# Substitutions in a minibinder for a DUF5678 protein

Our target is a DUF5678 domain-containing protein from Bacteroidota: MIMQSDDFKFFRENHDVLLKEYFNKYIVIKDRNVLFCGDSFKDALSKALDGGLELGTFIIQLCSEGESGYTQTFHSRVIFA

We start from this minibinder: SSEEDKFAQIISNLMTQLLQQLGGEKGRRIRRLWNKFLRILLNDEEIDIDRLIRILREVVRVVQ

Folding the sequences together gives this model.
Amino acid sequence: MIMQSDDFKFFRENHDVLLKEYFNKYIVIKDRNVLFCGDSFKDALSKALDGGLELGTFIIQLCSEGESGYTQTFHSRVIFA
Amino acid sequence: SSEEDKFAQIISNLMTQLLQQLGGEKGRRIRRLWNKFLRILLNDEEIDIDRLIRILREVVRVVQ
């Protein structure tokens, strides 16, 4: 069973605040902090790697109303159903 | 496109969660898949969803 990361819990707990600042942006979250953002997944990922972040230490999440919670729920249901 | 980006997000976050939970051989397999994922994203001008689907299938096989 895969447990939700602490960074995803941070995202869900602060979704409304993050949405106001990062609407329709992909944000890079590490250690409960937003470090980078980009207009696409690839842009955000590139910034994380250029910033020296290690694999497995960050998540990248789209800030949108309908998809942020659904994406993580779908992830769990599809993989472990 | 937007759909491919969302799918890449799902795969990336899944592999991150697995790397935080799995060690040993399973962890090494996930790390190899992550590097393959990076090559697809960084070397291609457009995200190839069929390749991403294949990576997701391999990730699922690691955790079975």

Every structure and every change in binding here comes from prediction rather than measurement.

## Trial 1: Q21S

We begin with Q21S, which is predicted to make the design bind worse. In the binder's first helix, Q21 rests against target I2 and hydrogen-bonds to the backbone of target M3. Serine keeps no lasting contact, probably because it is too short to reach.

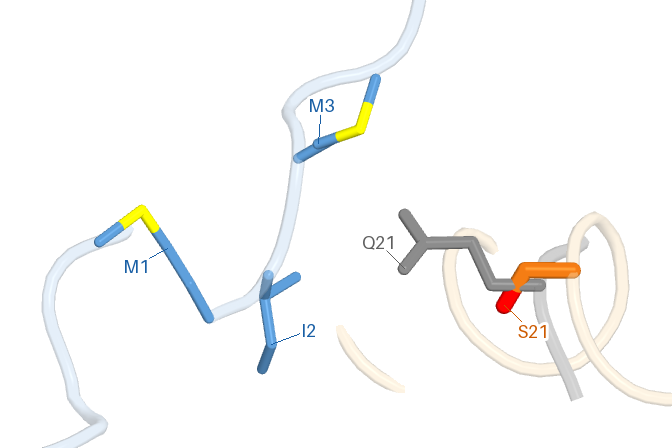
Q21S near target M1, I2 and M3, with the old side chain gray, the new one orange and target residues blue. Dashes in these pictures mark polar contacts in a single prediction; some don't hold up in repeat predictions, and the text doesn't count them.

## Trial 2: T16H

The T16H variant is expected to perform far worse than the running best. T16, also in the first helix, lies against target G56 and hydrogen-bonds to the backbone of target F58. With histidine, the binder cannot be placed reliably, which suggests that a ring fits poorly so close to the target's main chain.

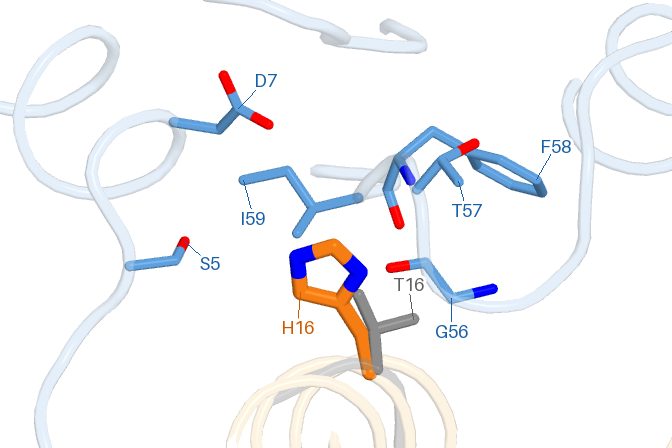
T16H with target G56, T57, F58 and I59.

## Trial 3: S12Y and Q21M

According to the prediction, S12Y and Q21M together make the binder worse at holding the target. First-helix S12 touches target F41; tyrosine also reaches target F58, I59 and I60, and hydrogen-bonds to the F58 backbone. Meanwhile, binder T16 loses its own bond to that backbone, and binder L19 and F37 lose touch with target G56 and F41, respectively. Methionine at 21 touches target M3 without glutamine's hydrogen bond. Either substitution could be responsible.

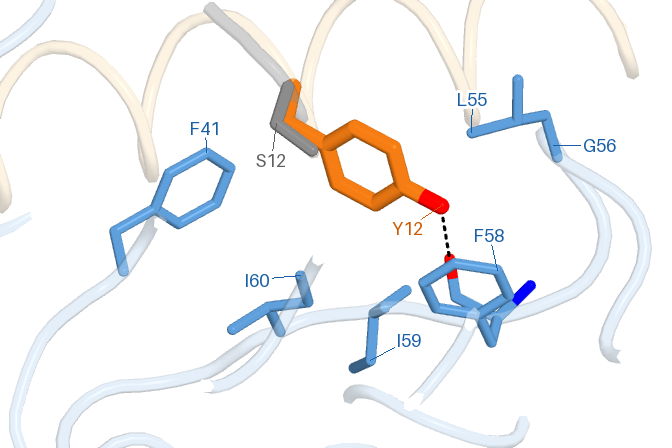
S12Y with target F41, F58, I59 and I60.

## Trial 4: Q9A

Q9A leaves predicted binding about the same, so we keep the starting design. Alanine preserves this first-helix position's contacts with target Y26 and F41, while giving up target Q61 and a hydrogen bond to the backbone of target L62. Apparently glutamine's long polar arm brings little net benefit.

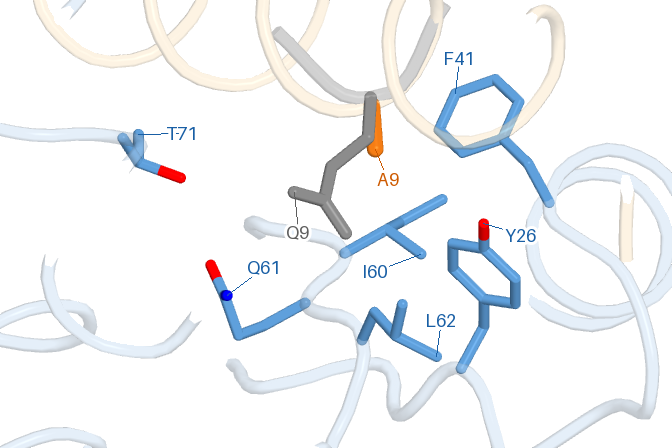
Q9A with target Y26, F41, Q61 and L62.

## Trial 5: E45P and L56R

The variant with E45P and L56R is predicted to perform better than the running best, and we carry both forward. In a binder loop, E45 has no lasting target contact, and proline only grazes target K42. Position 56, in the binder's third helix, makes no stable contact as either leucine or arginine. The contacts don't explain the gain. Proline might stiffen the loop, but we cannot credit either substitution alone.

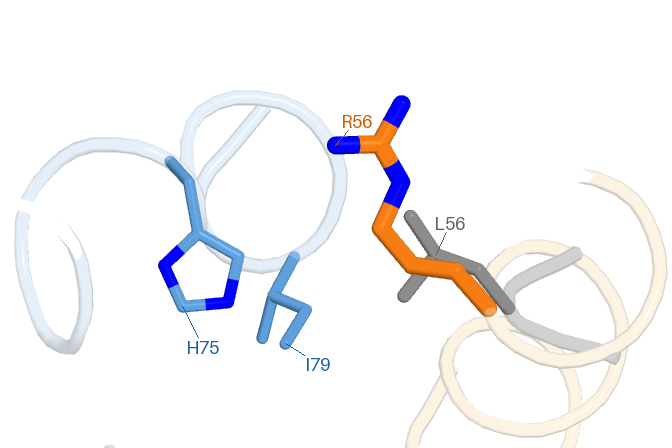
L56R with target H75 and I79.

## Trial 6: Q21M

In the prediction, Q21M makes our new running best worse at holding the target. Glutamine lies against target I2 and M3 and hydrogen-bonds to the M3 backbone, whereas methionine touches only target M1. Serine is polar but short, and methionine long but nonpolar, so this position seems to need both reach and a hydrogen-bonding tip.

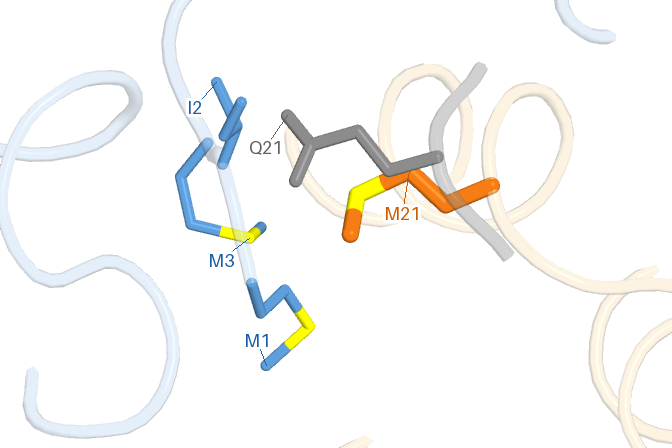
Q21M with target M1, I2 and M3.

## Trial 7: T16V

T16V weakens predicted binding. Valine is nearly threonine's shape, with a methyl in place of the hydroxyl. It touches target G56, F58 and I59, but the hydrogen bond to the F58 backbone is gone. Binder L19 and Q20 also let go of target G56, and binder L38 of target L49. We can infer that the hydroxyl helps seat the helix in a way that extra nonpolar contact cannot replace.

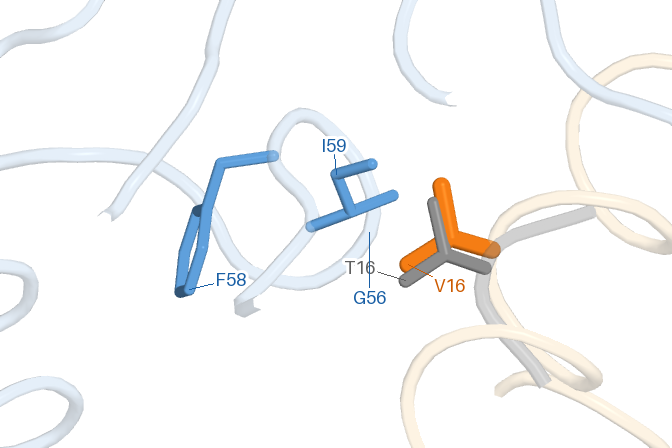
T16V with target G56, F58 and I59.

## Trial 8: A8W

The A8W variant is computed to perform far worse than the running best. In the first helix, A8 sits against the ring of target F41. With tryptophan, no dependable arrangement of the complex emerges, probably because a space suited to a methyl cannot take an indole.

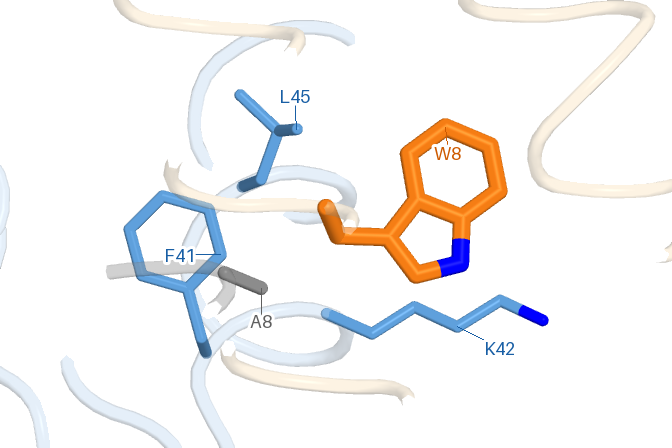
A8W with target F41, K42 and L45.

## Trial 9: T16F

According to the prediction, T16F makes the binder far worse at holding the target. Threonine's fit against target G56 and the F58 backbone gives way to an uncertain placement of the whole binder. Valine drops the hydroxyl, while histidine and phenylalanine also add bulk, which may be why they cost more.

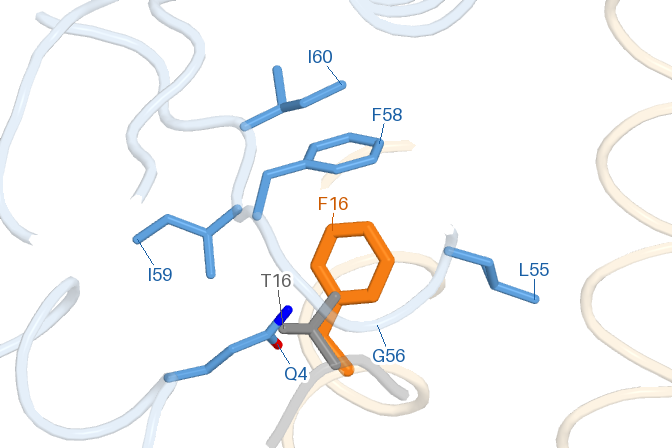
T16F with target L55, G56, F58 and I59.

## Trial 10: S12D

S12D is predicted to make the design bind far worse. Serine lies against target F41, and with aspartate we have no trustworthy complex to inspect. A plausible reason is the cost of burying a negative charge beside an aromatic ring.

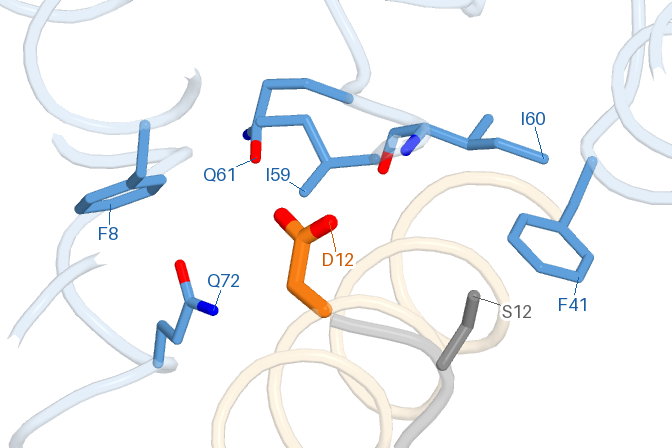
S12D laid onto the earlier design's pose, with target F41, I59, I60 and Q61.

## Trial 11: Q9S

The Q9S variant is predicted to outperform the running best, and we carry it forward. Like alanine, serine keeps target Y26 and F41 and gives up target Q61 and L62. New hydrogen bonds appear nearby: binder E3 to target Q72, the backbone of binder K6 to target Y26, and K6 to the backbone of target S68. A shorter residue may let this end of the helix settle closer. But alanine brought no gain in the starting design, so serine's polarity, or the substitutions adopted since, may matter too.

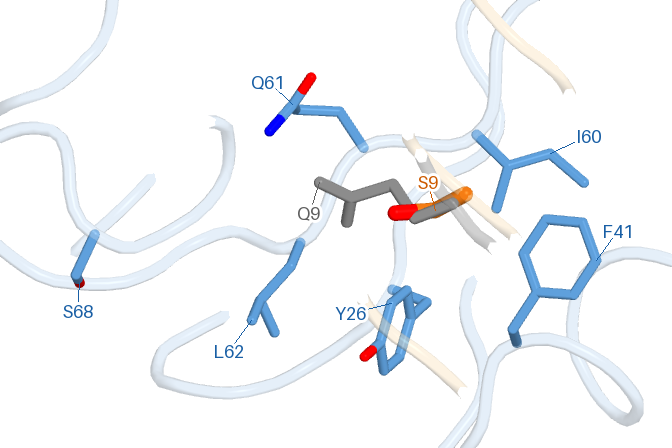
Q9S with target Y26, F41, Q61, L62 and S68.

## Trial 12: I10E

As modelled, I10E leaves the binder worse at holding the target. First-helix I10 leans on target Y70, while glutamate meets target F74. Binder S9 and Q17 gain hydrogen bonds to the target backbone, but binder E3 loses its bond to target Q72, and binder K6 loses target S68 and G69. A charge seems to suit these aromatic neighbours less well than a hydrophobic side chain does.

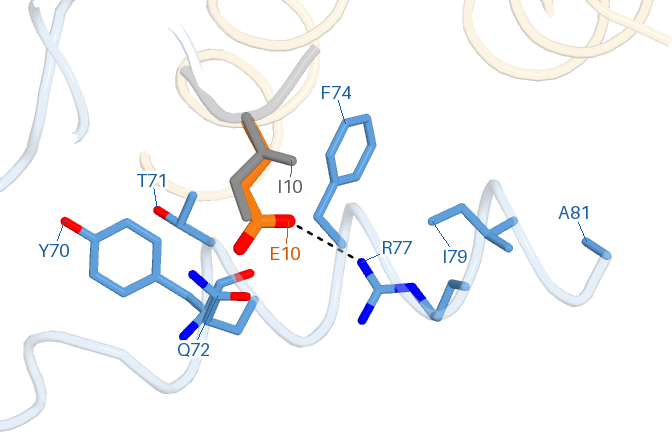
I10E with target Y70, T71, Q72 and F74.

## Trial 13: K6I and I10E

Together, K6I and I10E make predicted binding far worse. Early in the first helix, K6 touches target L62, G69 and Q72 and hydrogen-bonds with target Y26, S68 and T71. Isoleucine, with no polar tip, keeps only L62. Glutamate at 10 trades target Y70 for Q72, which binder E3 and F7 both lose, and binder S9 loses target Y26. The drop exceeds that of I10E alone, suggesting that lysine's network matters.

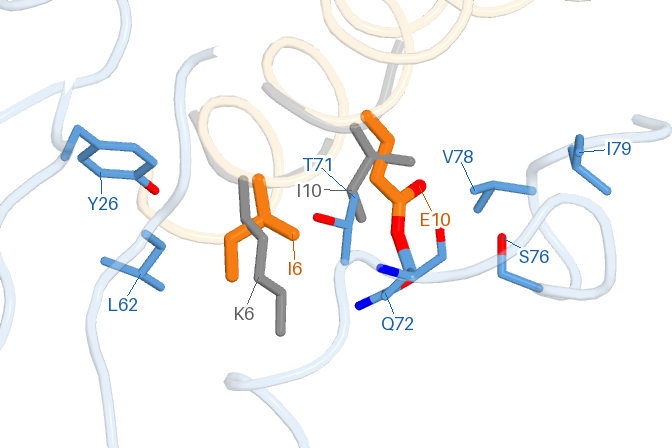
K6I and I10E with target Y26, L62, T71 and Q72.

## Trial 14: A8I

The A8I variant is expected to perform far worse than the running best. Where alanine fits against target F41, isoleucine leaves the binder with no convincing placement. Taken with tryptophan, this suggests that even a medium-sized branched side chain is too much here.

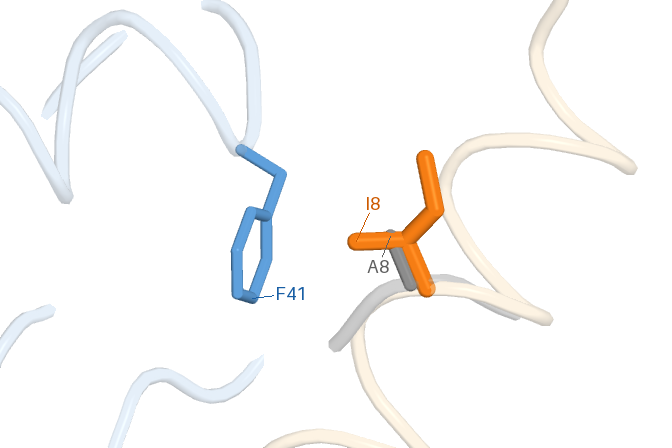
A8I with target F41.

## Trial 15: I10E and Q17G

According to the prediction, I10E with Q17G makes the binder worse at holding the target. Position 10 leaves target Y70 and only brushes T71. First-helix Q17 skims target I2 through S5, and glycine loses even that. Binder E3 and F7 again lose target Q72, and binder K6 loses target G69. Glycine may loosen the helix, but I10E is unfavorable alone, so glycine's share is unclear.

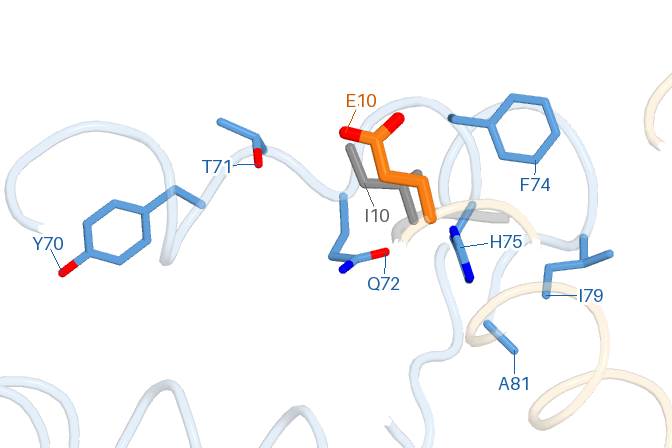
I10E with target Y70, T71, Q72 and F74.

## Trial 16: W34I

W34I is predicted to make the design bind far worse. From the binder's second helix, W34 presses against target L55. With isoleucine, the complex cannot be modelled with confidence. Both residues are hydrophobic, so tryptophan's reach and broad face probably matter, either for covering L55 or for supporting the binder's fold.

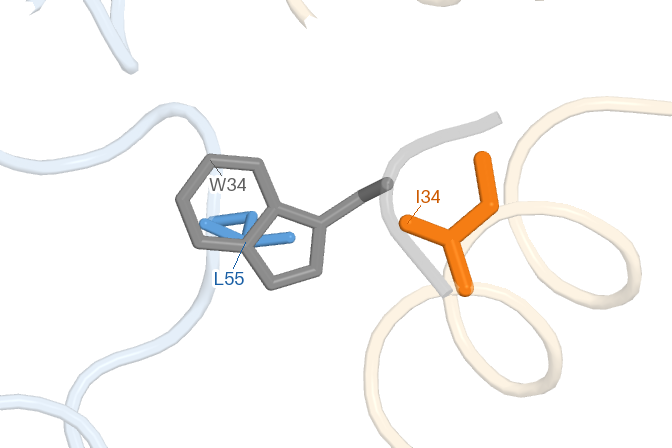
W34I with target L55.

## The design with Q9S, E45P and L56R

Our overall best comes from trial 11 and is predicted to bind far better than the start: SSEEDKFASIISNLMTQLLQQLGGEKGRRIRRLWNKFLRILLNDPEIDIDRLIRIRREVVRVVQ

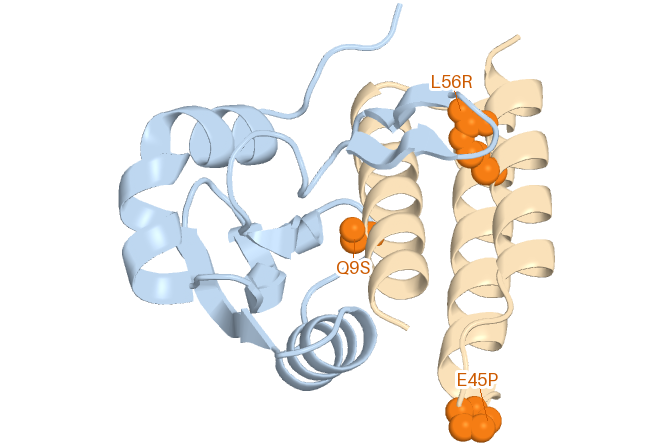
The whole final complex, with the target pale blue, the binder pale orange and the side chains from Q9S, E45P and L56R as orange spheres.

So what does this target want? The predictions favor a first helix that presents small, uncharged side chains to target F41: alanine at 8 and serine at 9 and 12. From the second helix they favor large hydrophobic groups, with tryptophan at 34 against target L55. Binder F37 and L41 also meet target F41, and binder L38 meets target L45 and L49, though these positions go untested.

They also favor polar side chains that reach the target's backbone: lysine at 6 for target S68 and T71, threonine at 16 for target F58, and glutamine at 21 for target M3. Binder D5, N13 and Q20 make similar bonds, again untested. Isoleucine at 10 suits target Y70, and binder P45 and R56 are favored as a pair, for reasons the interface doesn't reveal.

Above all, the predictions argue against bulk at binder positions 8 and 16, negative charge at 10 and 12, shrinking 34 to isoleucine, and trading the hydrogen bonds at 6, 16 and 21 for nonpolar contact.